Side-chain changes in a minibinder against a ThiS family protein

The surface covered by the binder on its target, a ThiS family protein from Syntrophorhabdaceae, consisted largely of loops rich in hydrophobic residues, with contributions from a helix and strands. The binder was an 86-residue helical protein. All structures, and all gains, losses and neutral outcomes described here, were computed rather than measured.

Target sequence: MKIKIKTTIAIQGMPSEVALEAGTLRDLLDMLLRGSYFAKEVIDRRTGELVLDGLFQVHLNDLPYLQLPDGMETKLRDGDVVTLSPILIGGG

Starting binder sequence: SPSLEEYLEIFRRGLRIIKKLHREGRYTKEERRTLVIVLIAIGPVDPEGLKKAYDMMPDGFVSEEAIEFLEELVKKLEKEVEAKAQ

Predicted complex (target, then binder):
């Protein structure tokens, strides 16, 4: 399956599309963020898990992941759009 | 997409935090999250500078070099904001 990746601020090295056999929203985000130049800042070294709280808003097909019945464990489908949005704290 | 003024505010906030970190040796969890956002925001604003920023800031914005980098970035954006106002 193919998953489209959008970001609200350009992130260097972030692909616009990913091909997956199967996986959850968490599996996709884990792959993208571990491959980033800032991976050490978003992965908890002790648990190996993503630390997204306060850093990113995540939407699947324009729905916030916290509103999904299965949250981060939601299974992805071909043509799904995942939006990764750094939480901006400027100006406001 | 953030405006030029929004980027400027992000970097000004980042600059205040790294100066505090350099001076005092500590920051809060929220301040650390802000610095991660600053690191991400350097890419679209100064793509050629991102590699330098990454090499200077492996564990955050502690060095005087990192402070100087952000000061120059803020000055660059201030000039661009002034130019757009004309």
């Amino acid at each position: 399956m193919k998953i489209k990746i959008k970001t609200t601020i350009a992130i260097q090295g972030m692909p616009s599309e990913v091909a997956l056999e199967a996986g959850t929203l968490r599996d996709l985000l884990d792959m993208l963020l571990r491959g980033s130049y800032f991976a050490k800042e978003v992965i908890d070294r002790r648990t190996g898990e993503l630390v997204l709280d306060g850093l990113f808003q995540v939407h699947l097909n324009d729905l916030p992941y916290l509103q999904l019945p299965d949250g981060m464990e939601t299974k992805l489908r071909d043509g799904d759009v995942v939006t990764l949005s750094p939480i901006l704290i400027g100006g406001g | 997409s953030p405006s030029l003024e929004e980027y400027l505010e992000i970097f000004r906030r980042g600059l205040r935090i790294i100066k505090k970190l350099h001076r005092e040796g500590r920051y809060t969890k929220e301040e650390r999250r802000t610095l991660v956002i600053v690191l991400i925001a350097i890419g679209p604003v100064d793509p050629e500078g991102l590699k330098k920023a990454y090499d200077m800031m492996p564990d955050g914005f502690v060095s005087e070099e990192a402070i100087e980098f952000l000061e120059e970035l803020v000055k660059k954006l201030e000039k661009e904001v002034e130019a757009k106002a004309q």

Each variant was built on and compared with the incumbent, the best design up to that point. Mutations were all in the binder and came in pairs, so neither member could be judged alone.

The first variant, E to Q at position 6 with P to I at position 44, reduced predicted binding. Binder P44, in helix 2, had rested on target I9; isoleucine also reached target A10, while binder Q6 grazed the target's C-terminal glycines. The added contacts did not explain the loss, although a branched side chain may have fitted poorly at 44.

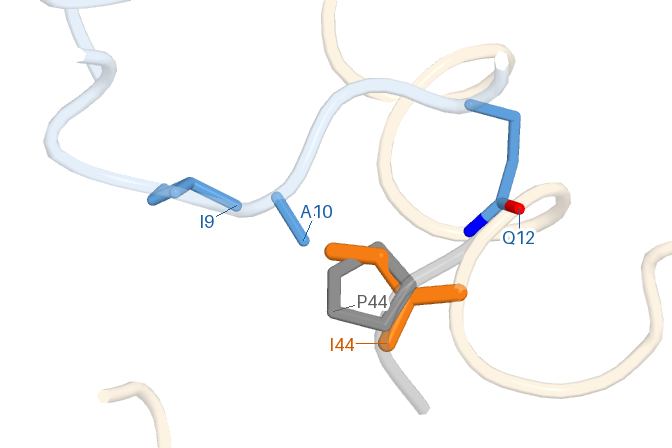
P to I at position 44 beside target I9, A10 and Q12, with the old side chain gray, the new one orange and target residues blue. Throughout, dashed lines are the polar contacts of just the one model drawn; the text follows the consensus of the predictions, so the two can differ.

I to S at position 10 and Y to L at position 54 gave a large predicted loss, with no reliable placement of the binder. Binder I10, in helix 1, had lain against target L88, and binder Y54, in helix 3, had touched target Y37 and hydrogen-bonded to its backbone. Serine offers little hydrophobic surface and leucine has no hydroxyl, so either could have been responsible.

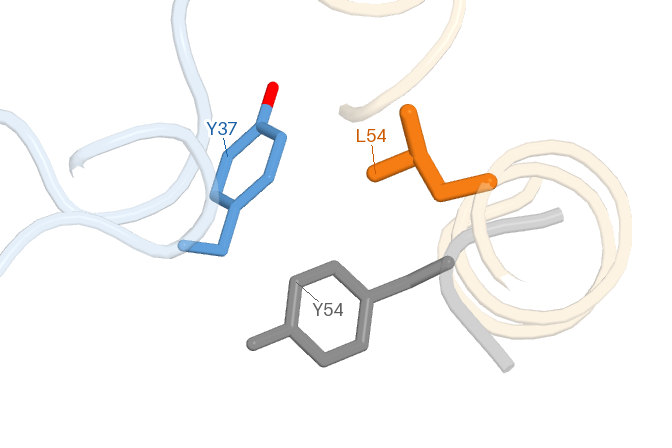
Y to L at position 54 near target Y37.

With R to N at position 13 and G to L at position 43, predicted binding fell sharply and the pose became uncertain. Binder R13 had leaned on target I89 and hydrogen-bonded to its backbone, perhaps beyond asparagine's reach. Binder G43 had made a backbone hydrogen bond to target Q12, a close approach that leucine might obstruct.

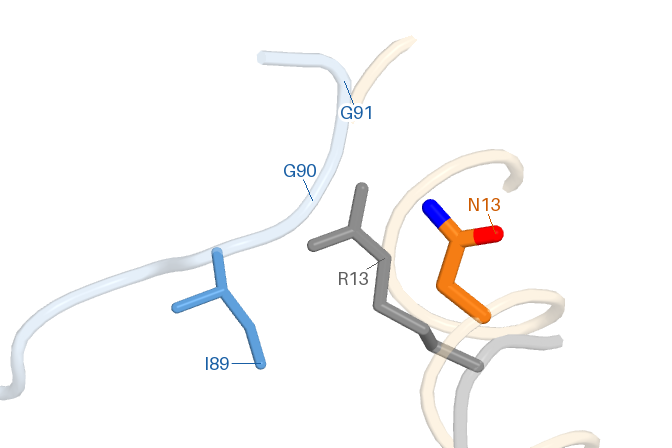
R to N at position 13 near target I89, G90 and G91, with the variant laid onto the earlier pose.

A to W at position 41 with P to Y at position 44 was predicted to bind far worse, and no dependable complex emerged. Both original residues had sat by target I9, the alanine only just in contact. Two aromatic rings probably exceeded the space beside this loop.

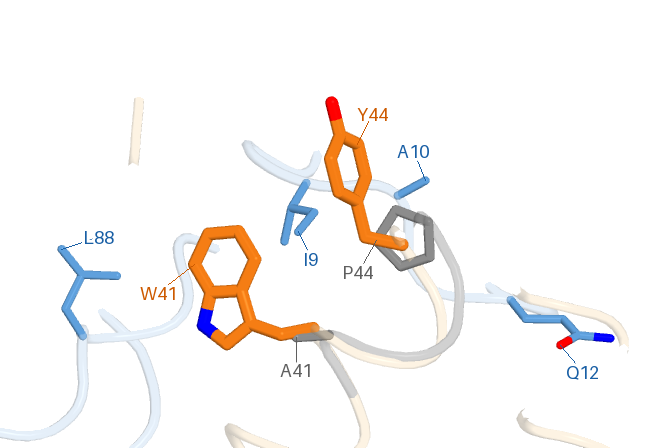
P to Y at position 44 and A to W at position 41 near target I9, A10, Q12 and L88.

P to A at position 44 with P to F at position 58 improved predicted binding. Binder A44 lightly touched target I9 and A10, while binder F58, in helix 3, lay against target E41, which proline had only brushed. Binder Y54 shifted from target Y37 to a hydrogen bond with target E41, and binder I40 gained contact with target I9. Removing helical prolines or covering more of the glutamate may have helped. This variant became the incumbent.

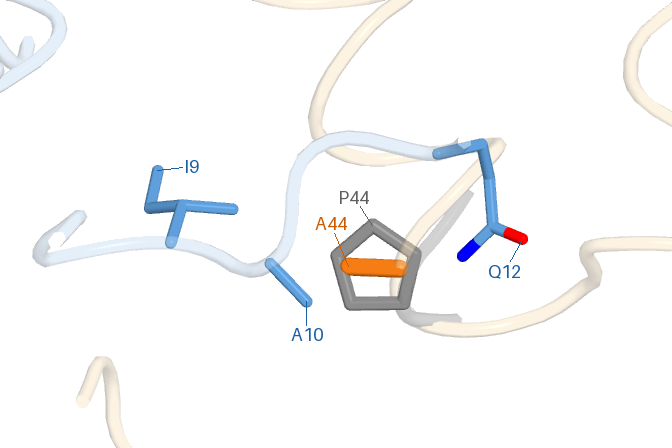
P to A at position 44 beside target I9, A10 and Q12.

I to V at position 40 with P to E at position 47 underperformed in silico. Binder I40 had nestled among target I9, I11, F38, F56 and P86; valine no longer reached F56 or P86, suggesting an underfilled hydrophobic pocket. Binder E47 kept the proline's contact with target Q12.

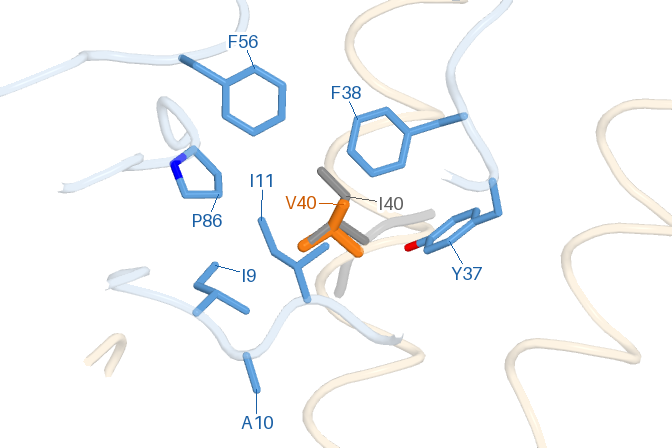
I to V at position 40 among target I9, A10, I11, Y37, F38, F56 and P86.

E to K at position 64 and L to Q at position 77 were predicted to boost binding. Neither helix 4 position touched the target consistently, before or after. Binder Y7 and A44 gained contact with target I9, but how the distant mutations produced the gain was unclear. Both were carried forward in the new incumbent.

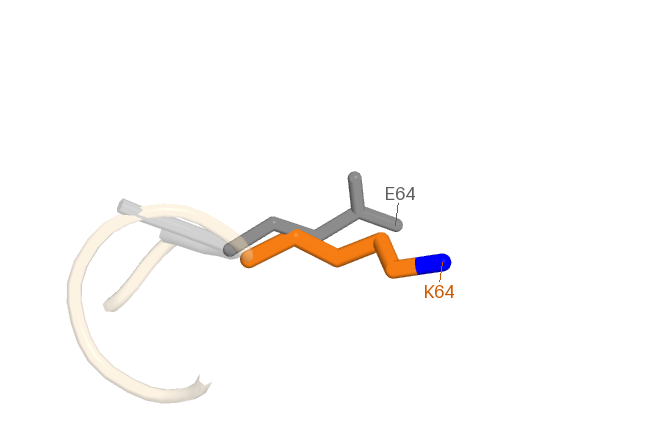
E to K at position 64, with no target residue close enough to be drawn.

A large predicted loss followed K to E at position 29 with R to I at position 32, leaving the binding mode unresolved. Binder K29 had no stable target contact, but binder R32 had formed a salt bridge with target E41. Removing that partner while adding negative charge one helical turn away plausibly disfavored the acidic site.

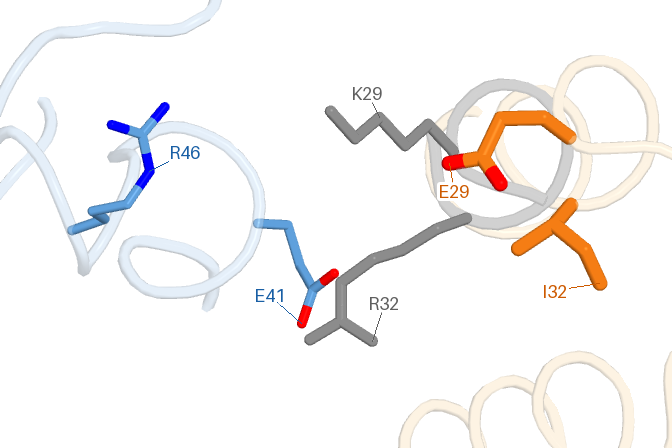
R to I at position 32 and K to E at position 29, with target E41 and R46.

Predicted binding was essentially unchanged by R to Q at position 33 with L to I at position 39, and the incumbent stayed. Binder Q33 lost contact with target G54 but, like arginine, touched target L55 and hydrogen-bonded to the backbone of target D53. Binder I39 still met target Y37. Preserving these interactions apparently mattered more than the charge at 33.

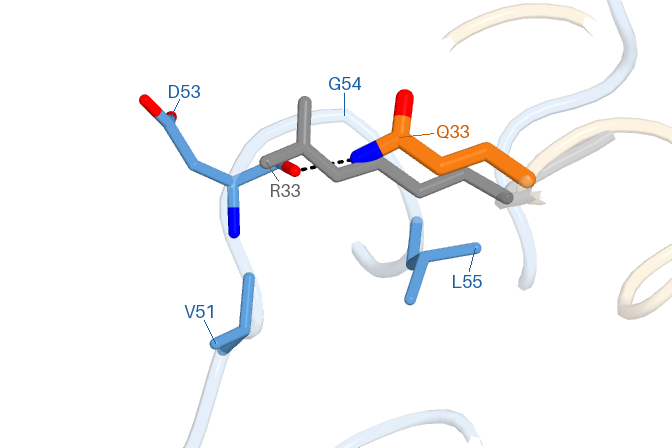
R to Q at position 33 beside target V51, D53, G54 and L55.

E to I at position 6 with R to S at position 16 had no clear effect on predicted binding and was not retained. Binder residue 6 skimmed target L88 in either form, and serine gave up the arginine's faint contact with target G92. Both helix 1 positions appeared peripheral.

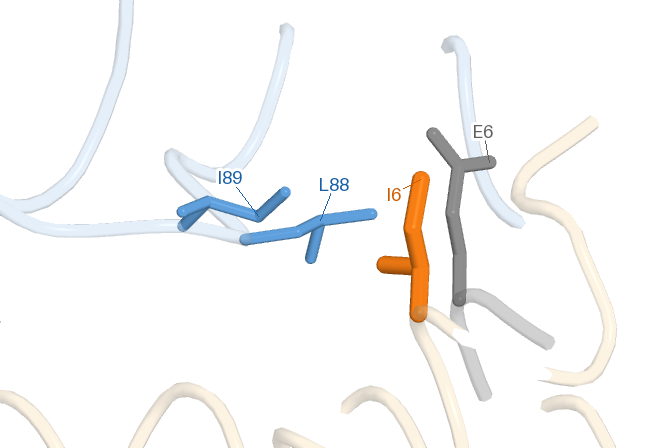
E to I at position 6 near target L88 and I89.

I to M at position 40 with F to Y at position 58 was predicted to diminish binding greatly. Binder M40 kept target F38 and F56 and reached I11 and P86, but left I9, as did binder Y7 and A44. Binder Y58 touched target K40 and hydrogen-bonded to target E41, while binder Y54 lost its bond to that glutamate. The new contacts seemingly did not compensate for those displaced.

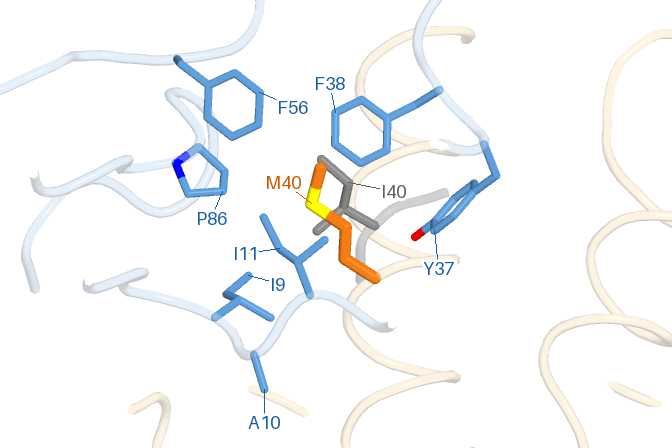
I to M at position 40 among target I9, A10, I11, Y37, F38, F56 and P86.

R to F at position 33 with Y to A at position 54 was predicted to bind worse. Binder F33 still lay against target L55 but could not donate the hydrogen bond to the target D53 backbone that arginine and glutamine had both made. Binder A54 lost the tyrosine's contact and hydrogen bond with target E41. Either missing bond could have contributed.

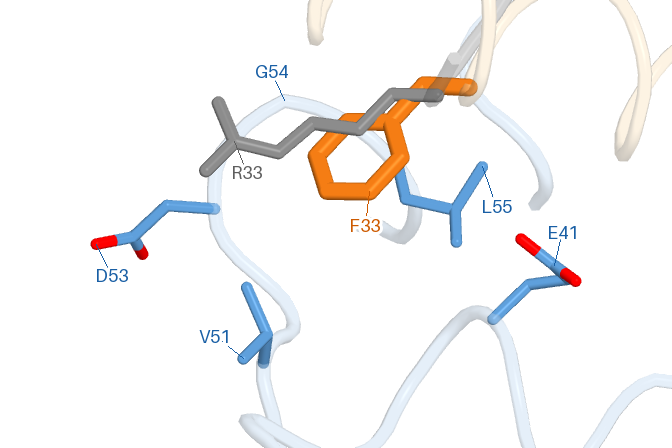
R to F at position 33 near target E41, V51, D53, G54 and L55.

Y to A at position 7 and E to Q at position 9 produced a predicted loss. Alanine lacked the ring that had covered target I9, and binder A44 also lost contact with that residue. Binder position 9 stayed clear of the target, making the truncated tyrosine the likelier cause.

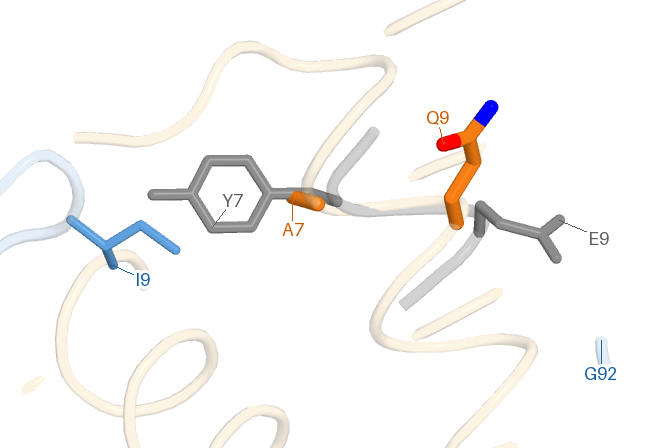
Y to A at position 7 and E to Q at position 9, with target I9 and G92.

E to D at position 6 with G to S at position 43 strongly reduced predicted binding. Aspartate lost only a glancing contact with target L88. Binder S43 brushed target Q12 and Y37 but lacked glycine's backbone hydrogen bond to Q12, and binder P47 also parted from Q12. Together with the earlier leucine, this suggested that even a small side chain crowded the site.

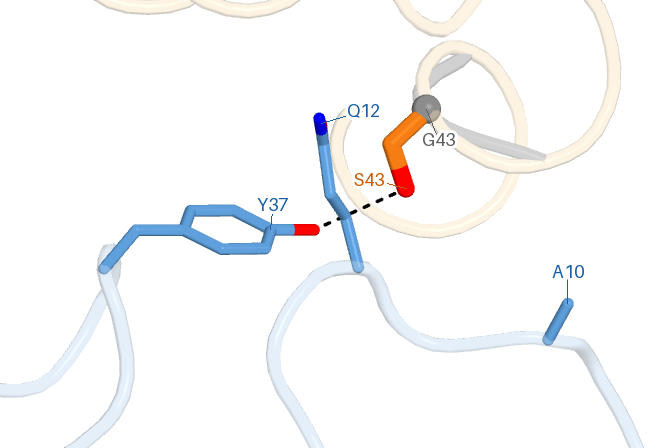
G to S at position 43 beside target A10, Q12 and Y37.

A to E at position 44 with L to A at position 50 underperformed badly in silico. Binder E44 kept target A10 but lost I9, placing a charge by a nonpolar stretch of loop. Binder L50 had spanned target Q12 and Y37, whereas alanine only grazed Y37, and binder L39 also lost that ring. Hydrophobic cover was probably weakened at both sites.

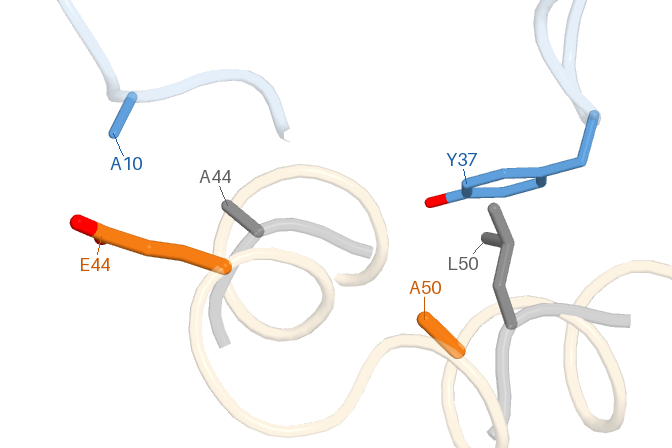
A to E at position 44 and L to A at position 50 near target A10 and Y37, with the old binder laid onto the new pose.

For L to K at position 39 with I to L at position 40, predicted binding was much worse. Binder K39 traded contact with target Y37 for a salt bridge to target E41, and binder Y54 lost its hydrogen bond there. Binder L40 met target F38, F56 and P86 but not I9. The new ion pair apparently could not replace the lost interactions.

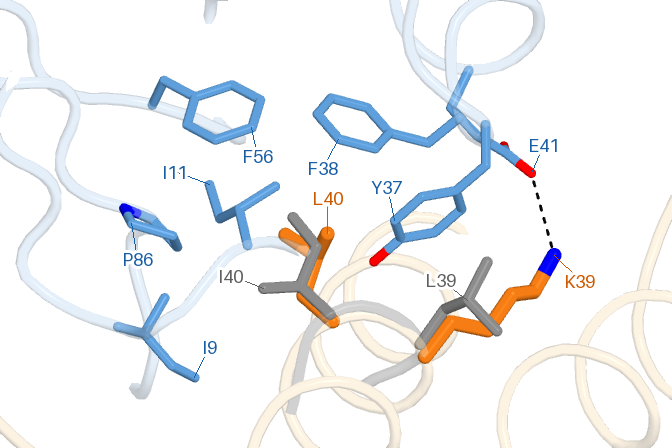
I to L at position 40 and L to K at position 39 among target I9, I11, Y37, F38, E41, F56 and P86.

The best design overall carried P to A at position 44, P to F at position 58, E to K at position 64 and L to Q at position 77. It was predicted to bind far better than the starting design, with a confidently modelled interface.

Final binder sequence: SPSLEEYLEIFRRGLRIIKKLHREGRYTKEERRTLVIVLIAIGAVDPEGLKKAYDMMFDGFVSKEAIEFLEELVKKQEKEVEAKAQ

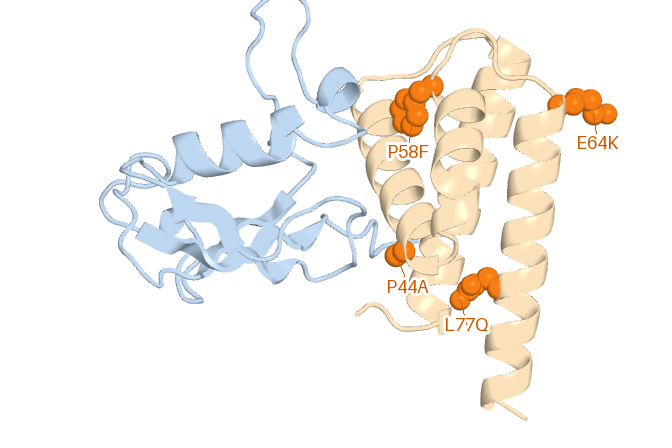
The final complex, with the target pale blue, the binder pale orange and side chains that differ from the start as orange spheres.

Within the limits of paired mutations, the predictions favored a closely fitted hydrophobic center on binder helix 2. They preferred isoleucine at 40 against target I9, F38 and F56, with valine, methionine and leucine each appearing in a losing variant. Binder V36 and I37, never varied, covered target L55. Beside the target loop from I9 to Q12, they favored glycine at 43, alanine at 44 and tyrosine at 7. Target Y37 suited aliphatic residues at binder 39 and 50, and target L88 and I89 were met by binder I10 and R13.

Among polar partners, the predictions favored a hydrogen-bond donor at binder 33 for the target D53 backbone, and binder R32, Y54 and F58 around target E41. They disfavored any side chain tried at 43, bulk or charge at 44, shortening at 7, 50 or 54, and new polar contacts to target E41 that came at the expense of existing ones.